Side-chain swaps in a minibinder against Arabidopsis expansin-B6

A tryptophan in a loop near the N terminus marked the modelled binding site on expansin-B6 from Arabidopsis thaliana, a surface formed by strands and their flanking loops. The binder was a 63-residue design that faced it with two helices.

Target sequence: QNETTDGAGWGTAGVTWYGEPLGAGSTGGACGFAVANPPLYGMVSAGGPSVFNNGIGCGTCFQILCNGHPACSRRPITVTITDECPGGPCASEPAHFDLSGKAMGALARPGQGDRLRSAGVLRVYYIRVECLYRRTNIAFRMDPGANPYYISFVVEYENGDGDLAYTEIQPAGGTFIPMQEMRSAVWKVNSGSPLTGPFNIRLTSAESHNVVVAYNVIPANWKPNETYRSVVNFK

Starting binder sequence: YKMTEAEKDVEAERLRQLMDEVFEEHEALMEKIESEEDFEAALKEFGRLYREIKQMKDAVRNN

Backbone model:
């Protein structure tokens, strides 16, 4: 697919930043992810409408760099989309990233993060890239309200596309059944009879259509609000 | 010739590693660039290479 605006697939966008100047923007965001800790390390961004795309953009990764301000390092950074920025500058231009304070600072030359954070809306180059969370496997954090009739979890740390087309759950002795995406990285299924673990989870990536299966990742005695880590990721 | 699933996994991993190498070389290059002309050229070359490899990798799974 050819998509050239200013050469070879790079687009241009405005950036702003939010939260604490050296922080992760927030504790989580609309996508449902944990943002400050590994593997994201606060290198995250909220997206304007075209980037967040009603939650479909959750988990996608972008390389961003700036050149038009004296404080710009011209070193690219990589951010994961974790939140929605629906108004203001975010909605008034074709593409906009509202970076964590940490990510905004990372665009700057050493020691010059505050100069860049003071720039207002900064023009940047961006390109969609595959996510790469080194030595990290996909994790499933159960919704606090989950029960055997309502299984819901956030899916975190997908390498590759970063976003999912489908998530399916297979209860013990059953077949894979589709789950519903919730404008975020959270997926759910309702059932009229109790779903019994251990569960297999099958994930299909949104653009590449790669498939991985996390076998027995959610045990029979699973608990709400618990995180279950798989031994797989997209390649 | 039709690739087996195991062969697809091997080729996809090879292309993923190539994407990583291109990304790392690009980061290293951008740190050293002094002129605006060289900046624009490097940006375009990275975009071109990355998109080519990405398209090849995606095609492996759809083969």
């Amino acid at each position: 697919q050819n998509e050239t605006t200013d050469g070879a697939g790079w687009g241009t966008a405005g950036v702003t930043w939010y939260g604490e100047p050296l922080g992760a923007g927030s504790t989580g965001g609309a996508c449902g992810f944990a943002v400050a800790n590994p593997p994201l390390y606060g290198m995250v961004s909220a997206g304007g409408p075209s980037v967040f795309n009603n939650g479909i953009g959750c988990g996608t990764c972008f390389q961003i760099l700036c050149n038009g301000h004296p404080a710009c390092s011209r070193r690219p950074i990589t951010v994961t989309i974790t939140d929605e920025c629906p108004g203001g500058p975010c909605a008034s231009e074709p593409a906009h990233f509202d970076l964590s304070g940490k990510a905004m600072g990372a665009l700057a030359r050493p020691g010059q993060g505050d100069r860049l954070r003071s720039a207002g809306v900064l023009r940047v180059y961006y390109i969609r890239v595959e996510c790469l969370y080194r030595r990290t496997n996909i994790a499933f954090r159960m919704d606090p309200g989950a029960n055997p009739y309502y299984i819901s979890f956030v899916v975190e740390y997908e390498n590759g596309d970063g976003d999912l087309a489908y998530t399916e759950i297979q209860p013990a002795g059953g077949t894979f059944i589709p789950m519903q995406e919730m404008r975020s990285a959270v997926w759910k299924v309702n059932s009229g009879s109790p779903l019994t673990g251990p569960f297999n989870i099958r994930l299909t990536s949104a653009e590449s259509h790669n498939v991985v299966v996390a076998y027995n990742v959610i045990p029979a005695n699973w608990k709400p609000n618990e995180t279950y880590r798989s031994v797989v990721n997209f390649k | 010739y039709k690739m087996t699933e195991a062969e697809k996994d091997v080729e996809a991993e090879r292309l993923r590693q190539l994407m990583d190498e291109v990304f790392e070389e690009h980061e290293a290059l951008m740190e050293k660039i002094e002129s605006e002309e060289d900046f624009e050229a490097a940006l375009k070359e990275f975009g071109r290479l990355y998109r080519e490899i990405k398209q090849m990798k995606d095609a492996v799974r759809n083969n």

All structures and effects on binding described here were computed, and none was measured. Each variant was built on and compared with the reference, meaning the best design up to that point, initially the starting binder.

With K54H, predicted binding to the target got worse. Lys54, on binder helix 2, had formed salt bridges with target Glu130 and Asp161 and a hydrogen bond with target Ser208. Histidine retained only Glu130, through packing and a hydrogen bond. Being shorter and mostly uncharged, it probably suited this acidic patch less well.

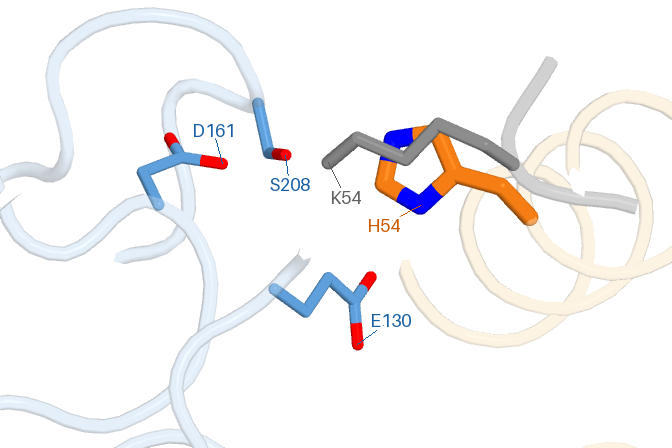
K54H beside target Glu130, Asp161 and Ser208, with the old side chain gray, the new one orange and target residues blue. The close-ups each come from a single predicted structure, whose polar contacts are dashed; the text follows the consensus of the predictions, so the two can differ.

M19Y+Y50H+N62H was a probable wash in the predictions. On binder helix 2, His50 lay against target Ile127 and Val129 but lacked the hydrogen bond that tyrosine had made to the target Glu130 backbone. Binder Tyr19 bonded to that backbone from helix 1, and binder His62 bonded to the backbone of target Ser208. Gains and losses may have cancelled.

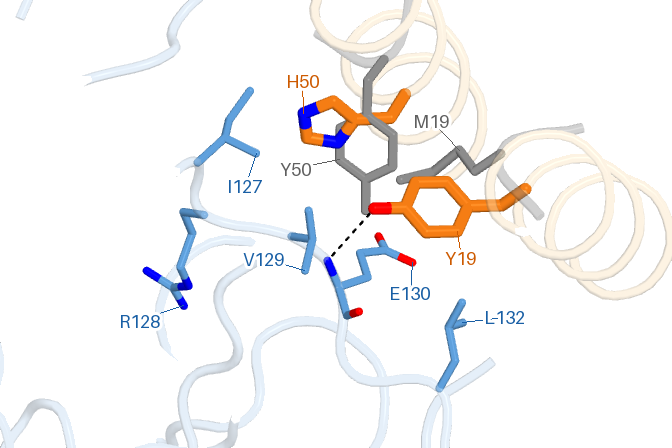
Y50H and M19Y with target Ile127, Val129, Glu130 and Leu132.

F23Y+R51H was neutral for computed binding. Phe23, on binder helix 1, had rested against target Gln63, which tyrosine only grazed. On binder helix 2, His51 settled against target Ile127, whereas arginine had made only glancing contacts. The variant appeared to trade packing in one place for packing in another.

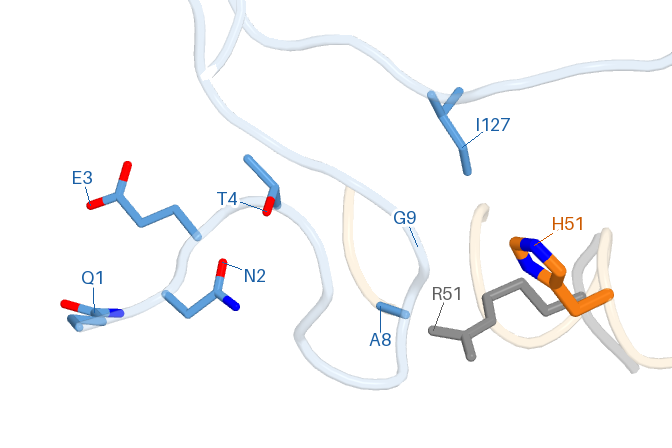
R51H with target Thr4, Ala8, Gly9 and Ile127.

R16D+E40S+F46H amounted to a downgrade in predicted binding. Binder Asp16 brought a negative charge close to target Glu130, and binder Ser40 lost the glutamate's hydrogen bond to target Tyr125. Binder His46 hydrogen-bonded to target Trp10 but gave up the phenylalanine's packing against target Gln63 and Ile127. Both repulsion and lost contacts were plausible causes, and the variant did not separate them.

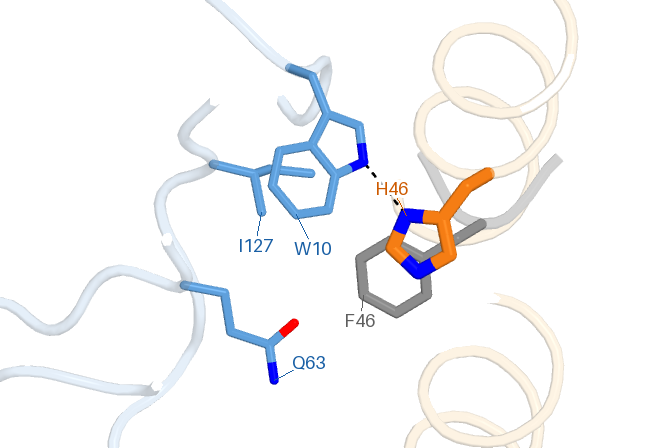
F46H with target Trp10, Gln63 and Ile127.

For D58R, modelled binding got worse. Asp58, on binder helix 2, had sat near the like charges of target Glu130 and Asp161, but had also packed against and hydrogen-bonded to target Ser208. Arginine formed no salt bridge and merely brushed target Glu207. Losing Ser208, along with several contacts elsewhere, may have outweighed any relief from repulsion.

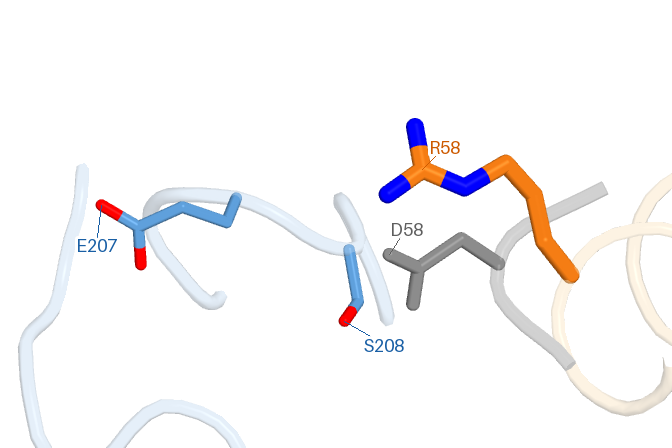
D58R with target Glu207 and Ser208.

The prediction for F39Y+R51Q was a probable tie with the reference. Phe39, on binder helix 2, had nestled among target Leu65, Asn67, Arg74 and Tyr125, and tyrosine kept all but the last. Binder Gln51 remained peripheral, like the arginine before it. Retaining an aromatic ring presumably preserved most of the fit.

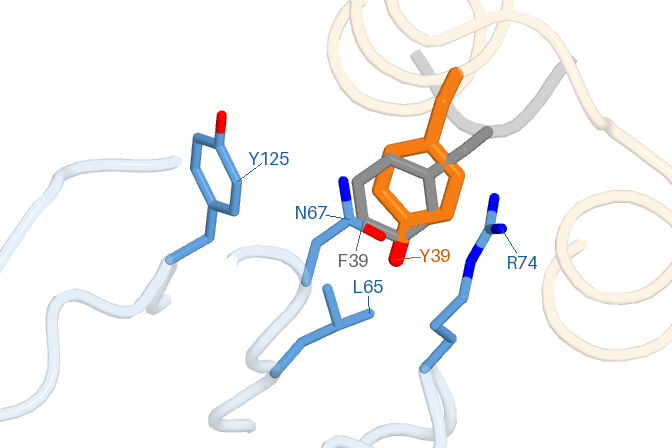
F39Y among target Leu65, Asn67, Arg74 and Tyr125.

F23H+E36Y+F46N was neutral for predicted binding. Binder His23 added a hydrogen bond to the existing packing against target Gln63, while binder position 36 switched its hydrogen bond from target Asn67 to Tyr125. Binder Asn46 exchanged aromatic packing for a hydrogen bond to target Trp10. The new polar contacts may have compensated for the missing ring.

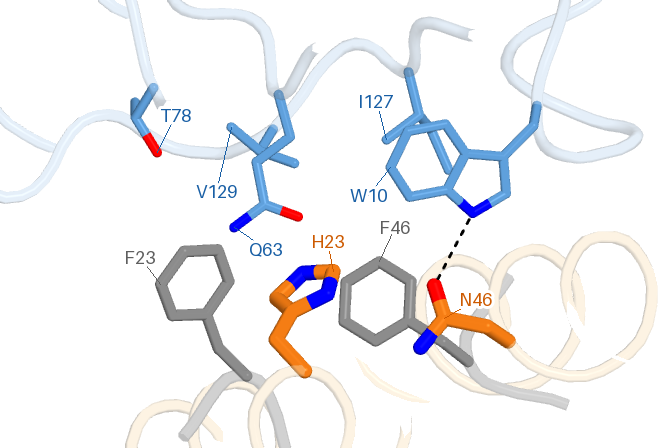
F23H and F46N with target Trp10, Gln63, Thr78, Ile127 and Val129.

F39K registered as a downgrade in computed binding. The binder's lysine hydrogen-bonded to target Asn67 but lost the ring's packing against target Leu65, Arg74 and Tyr125, and it placed a positive charge near that arginine. Since tyrosine had been tolerated here, the result suggested that this part of the target preferred a broad, uncharged side chain.

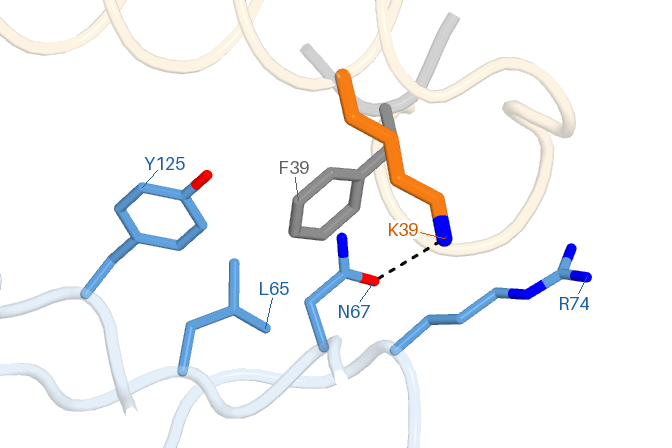
F39K among target Leu65, Asn67, Arg74 and Tyr125.

In the case of E27V, predicted binding got slightly better. Glu27, on binder helix 1, had scarcely reached target Pro76, whereas valine sat against it. A compact nonpolar side chain was probably a better partner for the proline ring than a carboxylate. The swap was carried forward, and this variant became the reference.

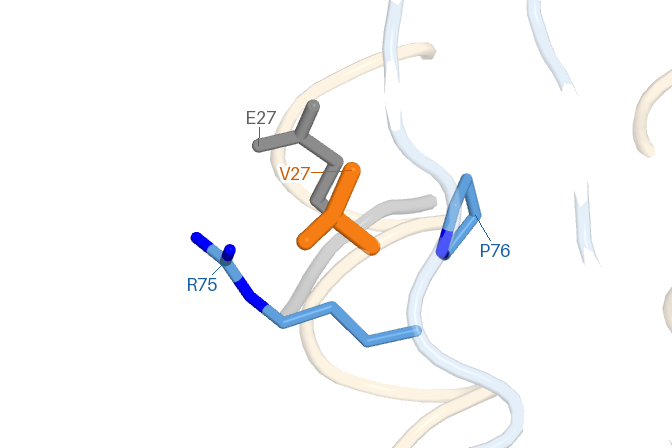
E27V with target Arg75 and Pro76.

F23T+G47R was modelled as a probable impairment. Binder Thr23 made only marginal contact with target Gln63, where phenylalanine had packed. On binder helix 2, Arg47 lay along target Gly9, Trp10 and Ile127 and hydrogen-bonded to the Gly9 backbone, far more than glycine had offered. The lost ring or the added bulk could have been responsible, but the contacts did not settle the cause.

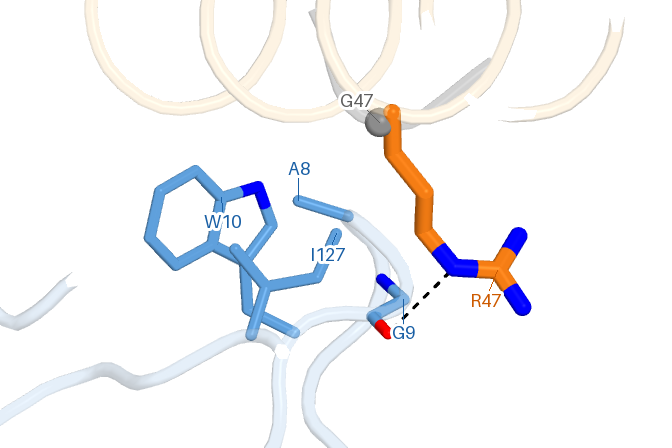
G47R with target Ala8, Gly9, Trp10 and Ile127.

K44Y was neutral for modelled binding. In the reference, Lys44 on binder helix 2 had only skimmed target Ala8, and tyrosine packed against it more fully. A small loop residue probably offered too little surface for the ring to make a difference.

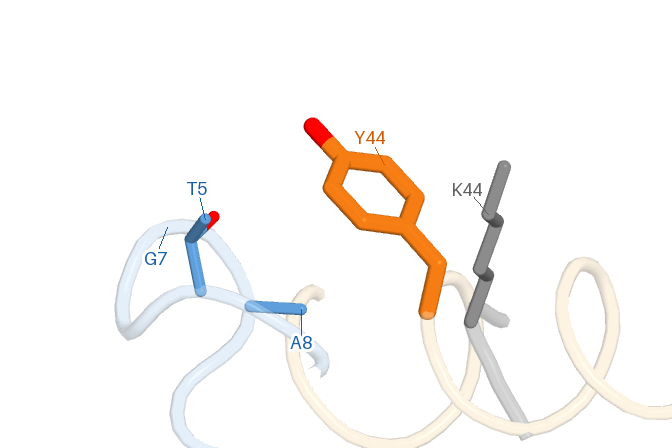
K44Y with target Thr5, Gly7 and Ala8.

F23Q+M30F+F46L counted as a neutral set of swaps in the predictions. On binder helix 1, Phe30 covered target Leu65, Arg74, Arg75 and Pro76, a patch that methionine had hardly engaged, but binder Val27 lost its contact with that proline. Binder Gln23 and Leu46 both left target Gln63, the former bonding to the target Glu130 backbone and the latter staying on target Trp10. Packing seemed to have been redistributed without net benefit.

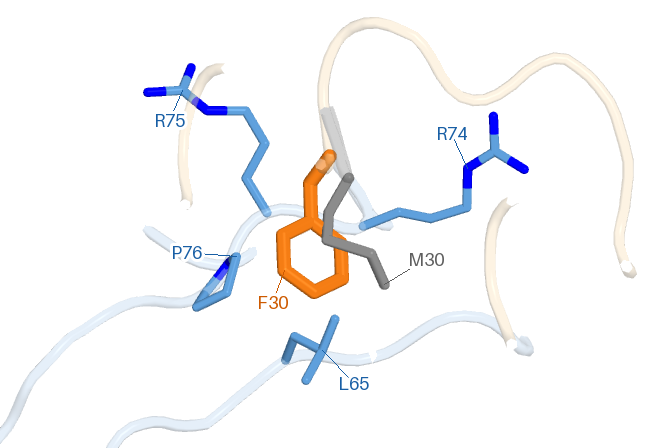
M30F with target Leu65, Arg74, Arg75 and Pro76.

With F23H+E31W+N62S, predicted binding stayed about where it was. On binder helix 1, Trp31 lay against target Ser73 and Arg75 at the cost of the glutamate's salt bridge to the latter. Binder His23 again hydrogen-bonded to target Gln63, and binder position 62 remained at the margin. The added contacts may have roughly balanced those lost.

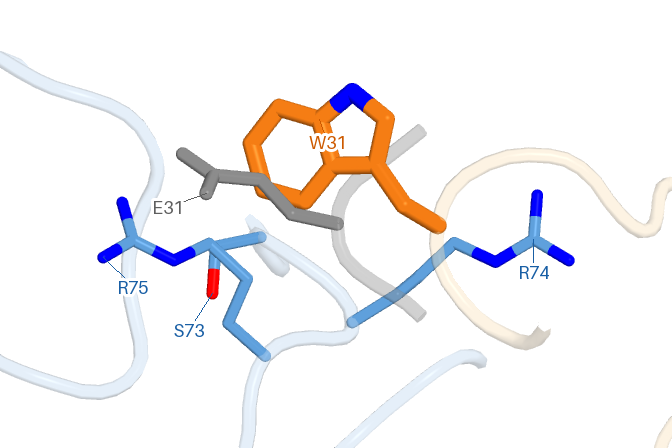
E31W with target Ser73, Arg74 and Arg75.

R16Q+Y50Q came out as a large predicted improvement. On binder helix 1, Gln16 kept the contact with target Leu132 while removing a positive charge near target Arg134. On binder helix 2, Gln50 left the tyrosine's partners, target Val129 and the Glu130 backbone, and hydrogen-bonded to target Trp10 and Gln63.

The binder also moved on the target, bringing its Phe23 and Glu24 onto target Arg75 and taking its Val27 off target Pro76. Reduced repulsion, the new hydrogen bonds and the repositioning could all have contributed, and neither swap was tested alone. Both were carried into the new reference.

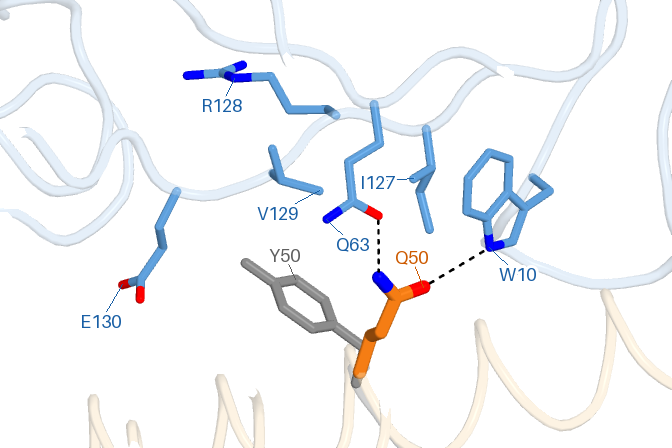
Y50Q with target Trp10, Gln63, Val129 and Glu130.

E40V was neutral for predicted binding. Glu40, on binder helix 2, had both hydrogen-bonded to and leaned against target Tyr125, and valine kept only the packing. Binder Glu36 meanwhile gained hydrogen bonds to target Asn67 and Tyr125, which may have made up the difference.

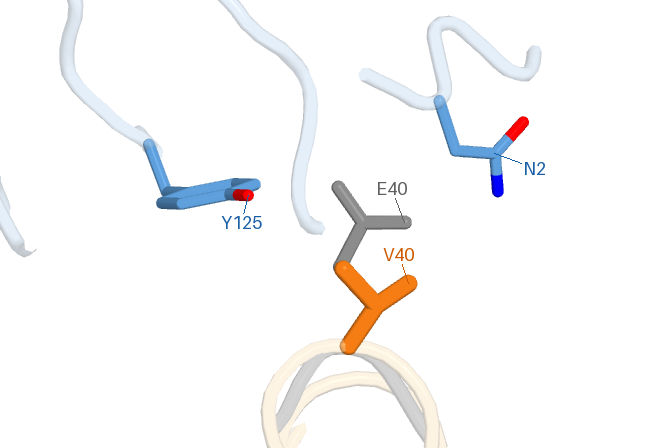
E40V with target Asn2 and Tyr125.

A12L+E31Q+E36Q represented a slight upgrade in computed binding. Binder Leu12 reached target Lys235, whereas alanine had lacked a steady partner. Both glutamates had been only loosely engaged, but binder Gln31 hydrogen-bonded to the target Ser73 backbone, and binder Gln36 to target Asn67 and Tyr125. Amides can donate as well as accept hydrogen bonds, which may have helped, although no swap could be credited alone. All three joined the reference.

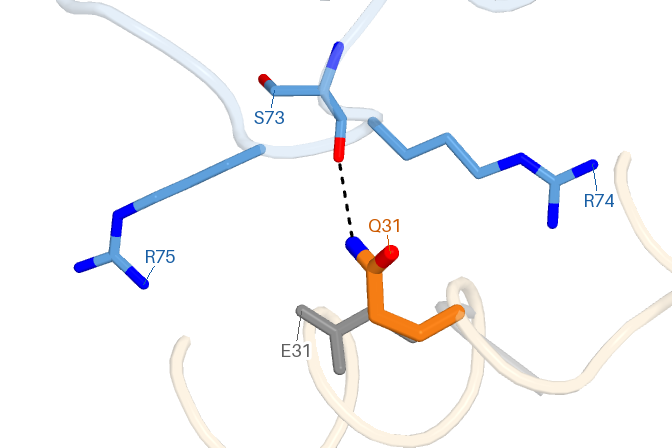
E31Q with target Ser73, Arg74 and Arg75.

As for E40N, modelled binding stayed essentially unchanged. The shorter binder Asn40 gave up the hydrogen bond and packing with target Tyr125 and met target Glu3 instead. Together with E40V, this suggested that the glutamate's hydrogen bond was dispensable, at least while binder position 36 bonded to the same tyrosine.

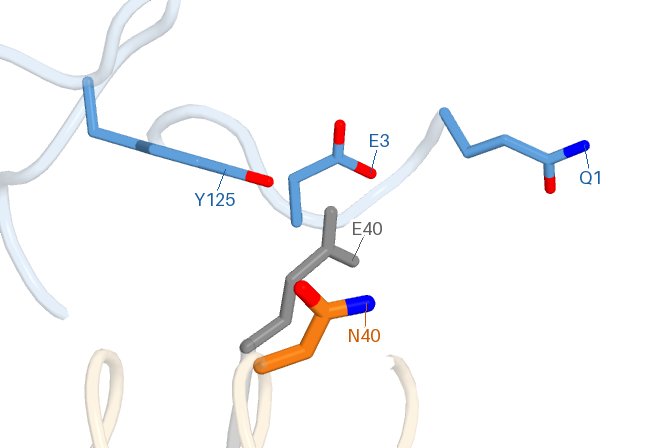
E40N with target Gln1, Glu3 and Tyr125.

Q16F+V27Q+Q31E was a probable, though slight, impairment in the predictions. Binder Phe16 lost the contact with target Leu132, while binder Gln27 lay against target Arg75 as valine had. Restoring binder Glu31 removed the hydrogen bond to the target Ser73 backbone, and the salt bridge from binder Glu24 to target Arg75 also disappeared. Any of these losses could have contributed, and the reference was retained.

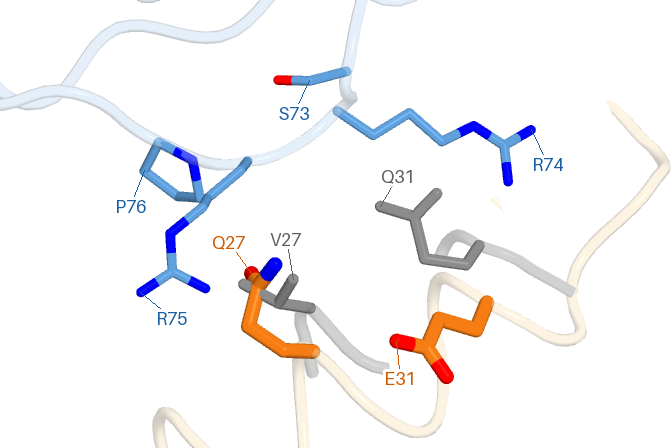
V27Q and Q31E with target Ser73, Arg74, Arg75 and Pro76.

The best design overall carried A12L+R16Q+E27V+E31Q+E36Q+Y50Q. Its predicted binding was far better than that of the starting binder, and its interface was modelled with confidence.

Final binder sequence: YKMTEAEKDVELERLQQLMDEVFEEHVALMQKIESQEDFEAALKEFGRLQREIKQMKDAVRNN

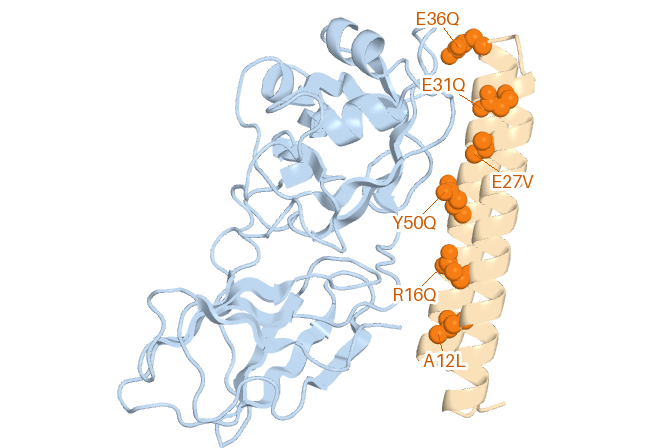
The whole final complex, with the target pale blue, the binder pale orange and side chains that differ from the start as orange spheres.

Taken together, the predictions favored a binder with a nonpolar center and uncharged amides around it. On binder helix 2, this meant an aromatic ring at position 39 against target Leu65, Asn67, Arg74 and Tyr125, with binder Leu43 and Phe46 covering target Trp10. The largest predicted gain came from pairing binder Gln50, bonded to target Trp10 and Gln63, with binder Gln16 beside target Leu132. Smaller gains came with binder Val27 against the target loop carrying Arg75 and Pro76, and with binder Leu12, Gln31 and Gln36 as a group. Near the acidic target Glu130, lysine was preferred to histidine at binder position 54, while binder Lys57 and Arg61 supplied the salt bridges in the final model.

The predictions disfavored lysine at binder position 39 and arginine at 58, despite the acidic surroundings of the latter. Combinations that included aspartate or phenylalanine at binder position 16, or threonine at 23 with arginine at 47, also fared worse, although the individual causes were not isolated. Binder positions 40 and 44 accepted quite different side chains with little predicted effect.